The target was a nucleotide pyrophosphohydrolase from Clostridium, or possibly one domain of it. Its site was a helical surface on which nonpolar residues, including isoleucine, leucine and methionine, lay among asparagines and many charged side chains, most of them acidic.

Target sequence: MNIKELTQKSYQNSNEKGFWEDWEEIKGSDKYKAIEIKTSEAEEDLINNAIGNRLMLITDEVSEAHEALRKKDYDNFKEELADIVIRVASLAGGLNIDLDKEIQKKILKNRKRPYKHNKAF

Starting binder, a two-helix minibinder of 72 residues: NKESRRDRRVKRLRRQAKRYRDLLQKSNLAVARLEKSPDRNSPATKKLIKKYKKLNKKYHARAMKVHAKLFQ

The predicted pose of the binder on its target:
């Protein structure tokens, strides 16, 4: 499974479970494009809160992985790493981010880093 | 013991975190639907929009606080 397929499947599953209902109401559909929804400070807040809520879900998965490691529950730790990746891919899919392209760009950028520099990444 | 108390604290915080994420999504959805309704410019609908925006902001702040506690 490639990144584009992972992104599409992860988003599709979360969308089928209703997790994107608020986002779709904020963004609107092609059917409602004749109704101008202009970006205002209020719309930006709703957009940022919807994205932020999904970021908080990702941090919840990270905290689960951390707790699993602390308990030496390595099977659950591995599962939580998969959950983190799936949640990130779902978010990218919902925002129409070409995650594969962004990852490839970042990998190339990281390969140019000096050996043993002080930065973690 | 300390381990059992931590486990109960983490479980409680995760339930609270999910609850506030759900409330945040519901209030987000309510505002979005009201702002798209045919009567969105009526005084009654504007007042209702303002009420749900205030709730949304409250739930967001509470959700952030609970999620931060999960790392303590």
């Amino acid at each position: 499974m490639n990144i584009k397929e992972l992104t599409q499947k992860s988003y599709q599953n979360s969308n089928e479970k209703g997790f994107w209902e608020d986002w779709e109401e904020i963004k609107g559909s092609d059917k409602y494009k004749a109704i101008e929804i202009k970006t205002s400070e209020a719309e930006e807040d709703l957009i940022n809160n919807a994205i932020g809520n999904r970021l908080m879900l990702i941090t919840d998965e990270v905290s689960e992985a951390h707790e699993a490691l602390r308990k030496k529950d390595y099977d659950n730790f591995k599962e939580e790493l998969a959950d983190i990746v799936i949640r990130v891919a779902s978010l990218a899919g919902g925002l129409n981010i070409d995650l594969d392209k962004e990852i490839q760009k970042k990998i190339l950028k990281n390969r140019k880093r000096p050996y043993k520099h002080n930065k973690a990444f | 013991n300390k381990e059992s108390r931590r486990d109960r604290r983490v479980k409680r915080l995760r339930r609270q975190a999910k609850r506030y994420r759900d409330l945040l999504q519901k209030s987000n959805l309510a505002v979005a639907r009201l702002e798209k309704s045919p009567d969105r410019n009526s005084p009654a609908t504007k007042k209702l929009i303002k009420k749900y925006k205030k709730l949304n902001k409250k739930y967001h702040a509470r959700a952030m606080k609970v999620h931060a506690k999960l790392f303590q």

All structures and outcomes here were computed from a model and remain unverified by measurement. Each variant was built on and compared with the working design, the best binder up to that point.

The first variant combined p.Asp7Lys in the binder's first helix with p.His60Asn in its second, and predicted affinity fell. Asp7 had formed a salt bridge with target Lys71, despite lying near target Glu67, and His60 had rested against target Asn49. The model could not place the variant reliably, and either the charge reversal or the smaller side chain could have been responsible.

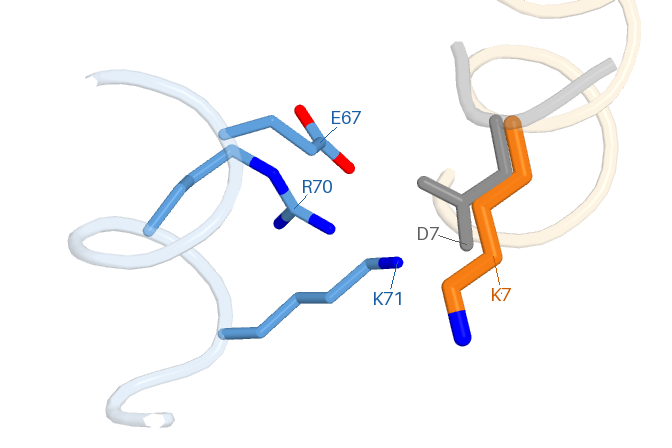
The p.Asp7Lys edit near target Glu67, Arg70 and Lys71, with the old side chain gray, the new one orange and target residues blue. Dashes in these pictures mark polar contacts in a single prediction; only those that persist from model to model count as bonds in the text.

The edit p.Ala32Leu, in the first helix, came out behind in the prediction. Leucine touched the same target residues as alanine, Glu25 and Ile26, while binder Arg21 lost its salt bridge to target Asp60 and binder Asn28 its hydrogen bond to target Asp22. The added bulk apparently found no new partner.

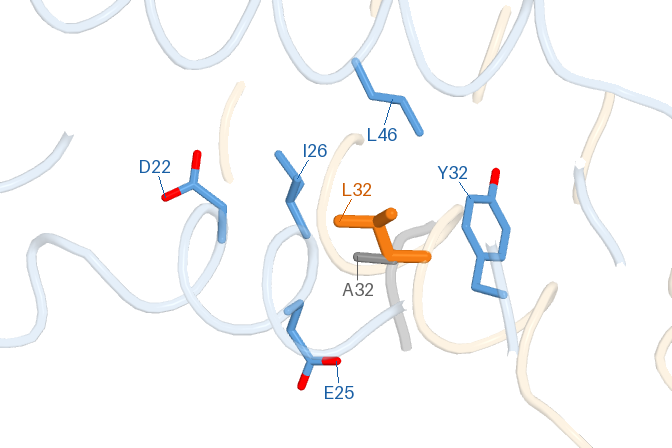
The p.Ala32Leu edit with target Asp22, Glu25, Ile26 and Leu46.

With p.His60Phe, predicted affinity was about unchanged. Phenylalanine kept histidine's contact with target Asn49 and extended to Gly52 and Met56. The broader nonpolar contact brought no evident gain, so histidine stayed.

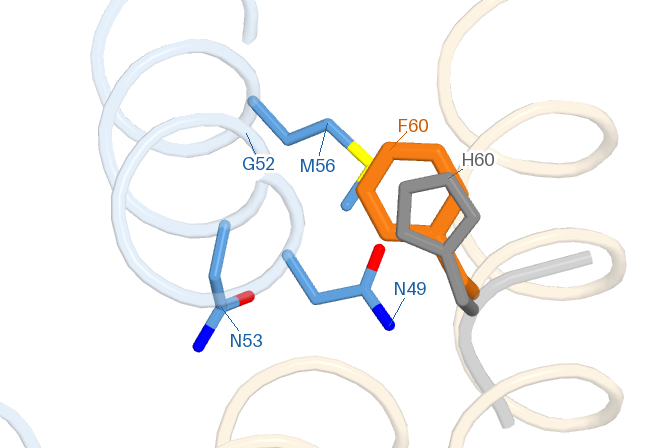
The p.His60Phe edit with target Asn49, Gly52, Asn53 and Met56.

The first-helix edit p.Leu29Tyr was predicted to destabilize the complex. Leucine had lain against target Asp22 and Glu25, whereas the tyrosine variant had no dependable binding arrangement. A rigid ring may have fitted poorly beside these acidic residues.

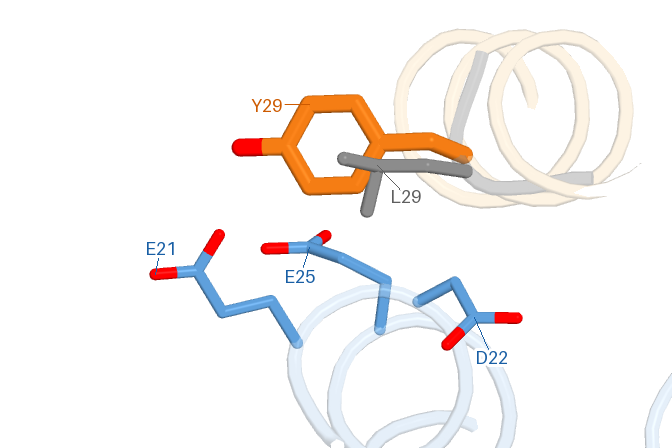
The p.Leu29Tyr edit with target Glu21, Asp22 and Glu25.

A variant carrying p.Arg6Tyr and p.Asn28Met, both in the first helix, scored below the working design. Arg6 had paired with target Glu67, and Asn28 had hydrogen-bonded to target Asp22 and the backbone of Leu46. Tyrosine lacks arginine's charge and methionine lacks asparagine's amide, but the variant's placement was too uncertain to show which loss mattered.

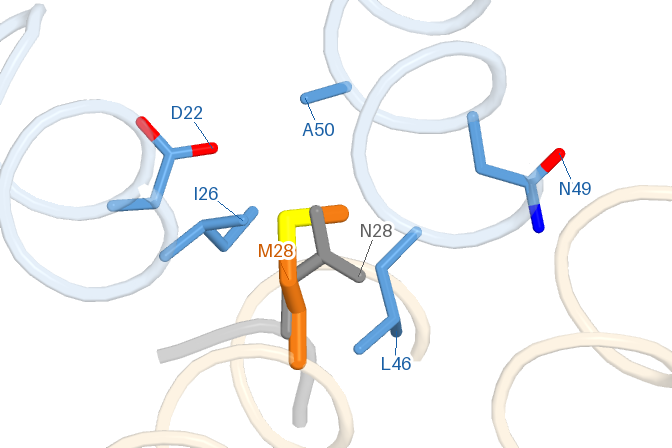
The p.Asn28Met edit with target Asp22, Ile26, Leu46, Asn49 and Ala50.

The edit p.Ala32Tyr was predicted to stabilize the complex. Tyrosine kept alanine's contacts with target Glu25 and Ile26, reached Leu46 and hydrogen-bonded to the backbone of Glu25. Nearby, binder Asn28 exchanged its hydrogen bond to target Asp22 for one to Asn49. A broad ring with a polar tip plausibly suited this mixed surface better than leucine had. This variant became the working design.

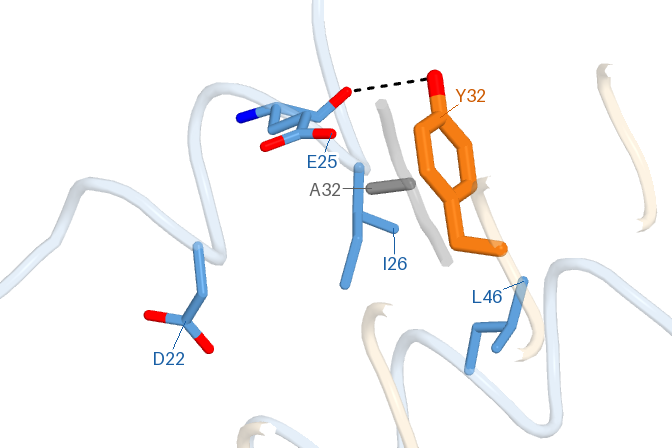
The p.Ala32Tyr edit with target Asp22, Glu25, Ile26 and Leu46.

Predicted affinity fell when p.Arg14Leu and p.Arg21Lys were made together in the first helix. Leu14 still touched target Glu64 but gave up arginine's salt bridges to Asp60 and Glu64. Lys21 preserved arginine's contacts with target Asn53, Met56 and Leu57, and paired with Asp60. The lost charge at position 14 seemed the likelier cause, although neither edit was tested alone.

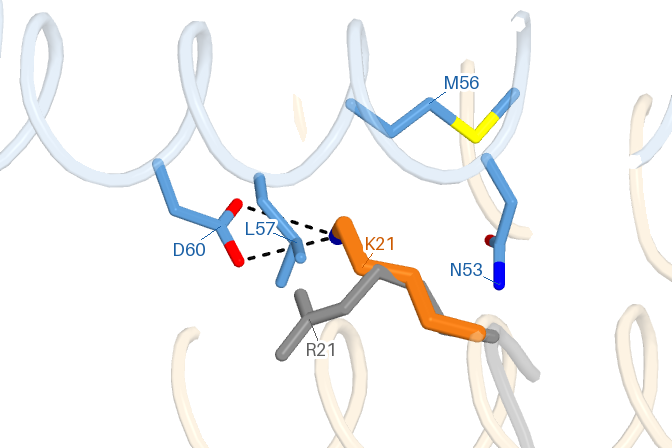
The p.Arg21Lys edit with target Asn53, Met56, Leu57 and Asp60.

The p.Leu29Phe variant came out far behind in the prediction. Leucine had by now been nestled against target Ile26 as well as Asp22 and Glu25, and with phenylalanine no convincing complex emerged. Taken with the tyrosine result, this suggested that the aromatic ring itself was poorly accommodated, with or without a hydroxyl.

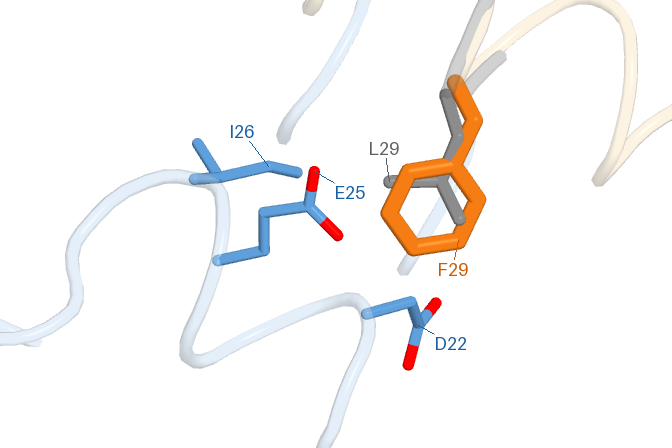
The p.Leu29Phe edit with target Asp22, Glu25 and Ile26.

In the second helix, p.His67Phe raised predicted affinity. Histidine had touched target Met56 and Asp60 and hydrogen-bonded to the Met56 backbone. Phenylalanine gave up that bond but covered Thr59 as well, and binder His60 also came against target Met56. Nonpolar cover around the methionine was probably worth more than the hydrogen bond. The edit joined Tyr32 in the working design.

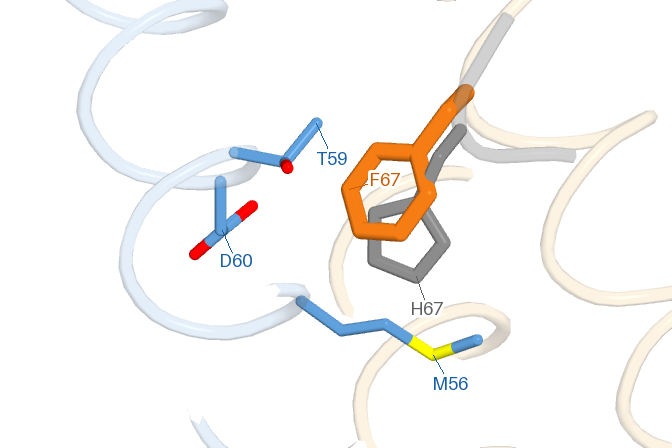
The p.His67Phe edit with target Met56, Thr59 and Asp60.

Together, p.Tyr32His and p.Phe67His were predicted to destabilize the complex greatly. His32 retained tyrosine's contacts, including the bond to the backbone of target Glu25. His67 stayed against target Met56 and Asp60, with a hydrogen bond to Thr59 in place of packing. These contacts hardly explained so large a drop, though smaller, more polar rings may have buried less nonpolar surface.

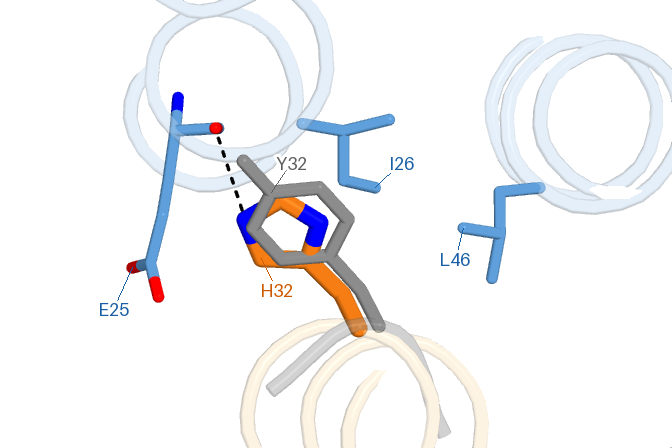
The p.Tyr32His edit with target Glu25, Ile26 and Leu46.

The first-helix pair p.Tyr32Ile and p.Glu35Phe scored below the working design. Isoleucine still met target Glu25, Ile26 and Leu46 but could not supply tyrosine's hydrogen bond. Phe35 settled against target Ala42, which glutamate had only grazed, while binder Asn28 and Leu29 lost some packing. The new contact apparently did not offset the losses, though the edits' separate effects were unknown.

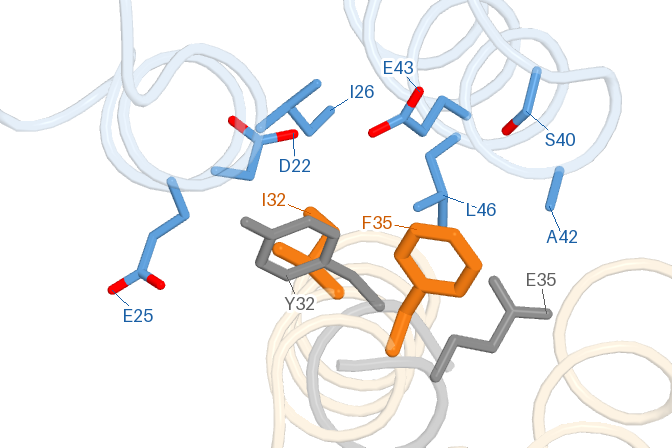
The p.Tyr32Ile and p.Glu35Phe edits with target Glu25, Ile26, Ala42 and Leu46.

With p.Arg6Phe, predicted affinity declined. Phenylalanine still lay against target Arg70 and removed the like-charge encounter there, but forfeited the salt bridge to Glu67. Binder Arg14 also lost its pairing with target Glu64. The attraction to the acidic patch seemed to outweigh the nearby repulsion.

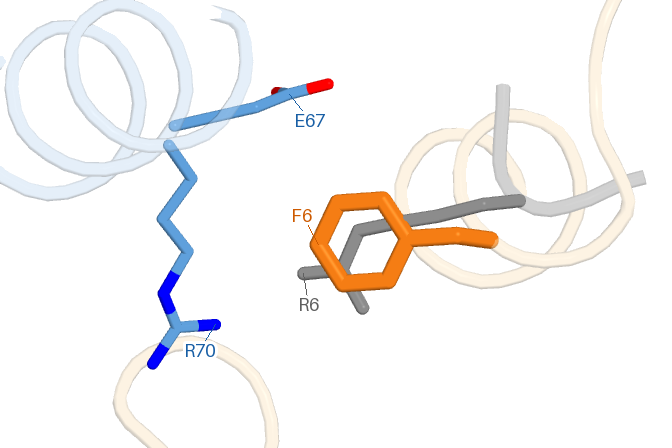
The p.Arg6Phe edit with target Glu67 and Arg70.

Combining p.Gln25Ala in the first helix with p.Phe67His in the second gave a variant that came out behind in the prediction. Glutamine had hydrogen-bonded to and leaned on target Asp22, whereas alanine merely brushed Asn53. His67 again traded packing for a hydrogen bond at target Thr59. The result agreed with the earlier preference for phenylalanine and left the value of Gln25 unresolved.

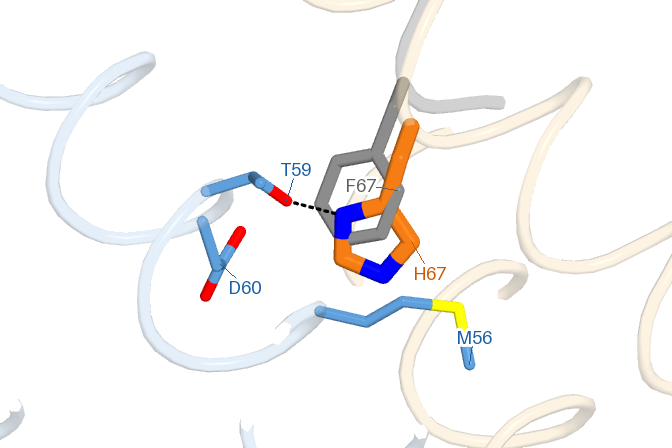
The p.Phe67His edit with target Met56, Thr59 and Asp60.

Predicted affinity fell steeply with p.Arg14Thr and p.Arg21Leu. Arg14 had bridged to target Asp60 and Glu64, Arg21 had lain across target Met56 and Leu57, and the variant could not be positioned with confidence. Removing both positive charges beside an acidic surface was a plausible cause, as was the loss of arginine's reach.

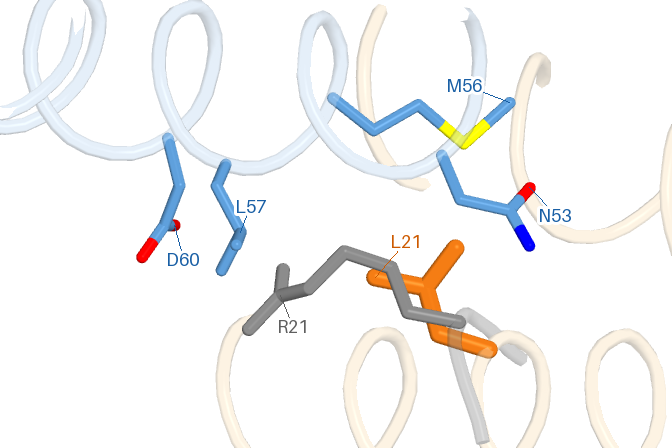
The p.Arg21Leu edit with target Asn53, Met56, Leu57 and Asp60, shown with the variant laid onto the earlier design's pose.

The edits p.Asn56Tyr, in the second helix, and p.Gln72Glu, at the binder's C-terminus, together scored above the working design. Asn56 had by then been only in marginal contact with target Asn49. Tyrosine rested on that residue and hydrogen-bonded to its backbone and to target Asn53. Glu72 just reached target Arg70, a complementary charge, where glutamine had held no lasting contact. The contacts pointed toward tyrosine without isolating its effect, and both edits were carried forward.

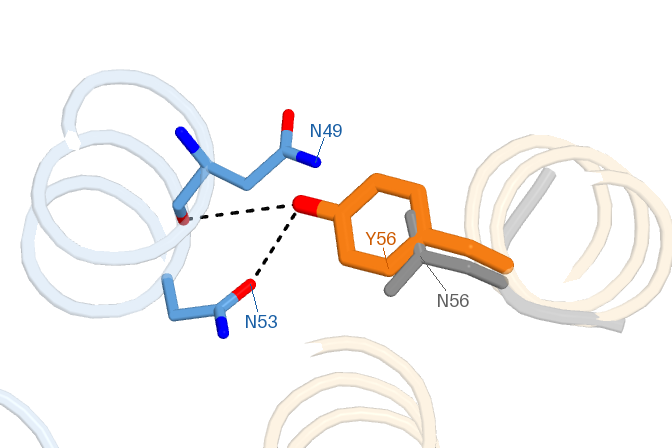
The p.Asn56Tyr edit with target Asn49 and Asn53.

The second-helix edit p.Ala63Leu came out about level in the prediction. Leucine touched target Met56 just as alanine had, while binder Leu24 and His60 lost their contacts with it. The larger side chain may simply have redistributed the packing, and alanine was retained.

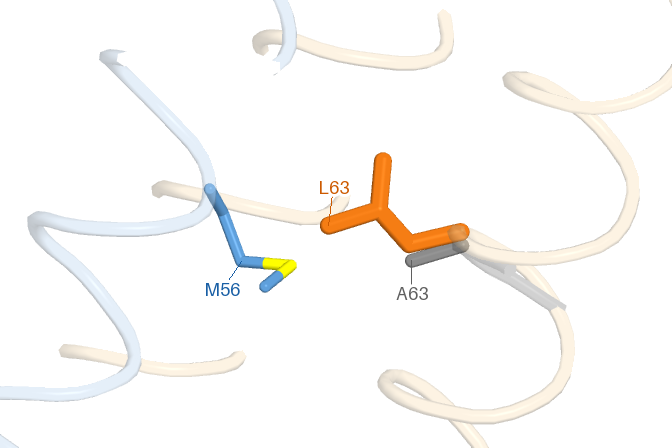
The p.Ala63Leu edit with target Met56.

The best design overall carried p.Ala32Tyr, p.Asn56Tyr, p.His67Phe and p.Gln72Glu. It scored far above the starting binder in the prediction, and its interface was modelled with confidence.

Final sequence: NKESRRDRRVKRLRRQAKRYRDLLQKSNLAVYRLEKSPDRNSPATKKLIKKYKKLYKKYHARAMKVFAKLFE

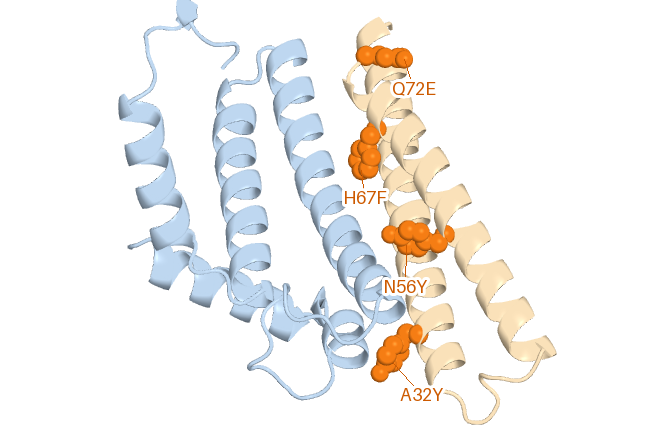
The whole final complex, with the target pale blue, the binder pale orange and side chains that differ from the start as orange spheres.

The predictions favored a binder that matched each part of the target with different chemistry. Target Met56 was surrounded by binder Arg21, Leu24, His60, Ala63, Met64 and Phe67. Phenylalanine was preferred to histidine at position 67, while extra bulk at 60 or 63 added nothing evident. Where packing and hydrogen bonding were both available, tyrosine suited the surface: at binder position 32, facing target Glu25, Ile26 and Leu46, and probably at 56, facing target Asn49 and Asn53.

The acidic stretch of target Asp60, Glu64 and Glu67 favored long, positive side chains, namely binder Arg6 and, less certainly, Arg14. Binder Asp7, Gln25 and Asn28 made polar contacts that seemed worth keeping, although each was edited only alongside another position. The predictions argued against aromatic rings at binder position 29, where leucine served, against aliphatic bulk in place of tyrosine at 32, and against trading salt bridges for nonpolar contact.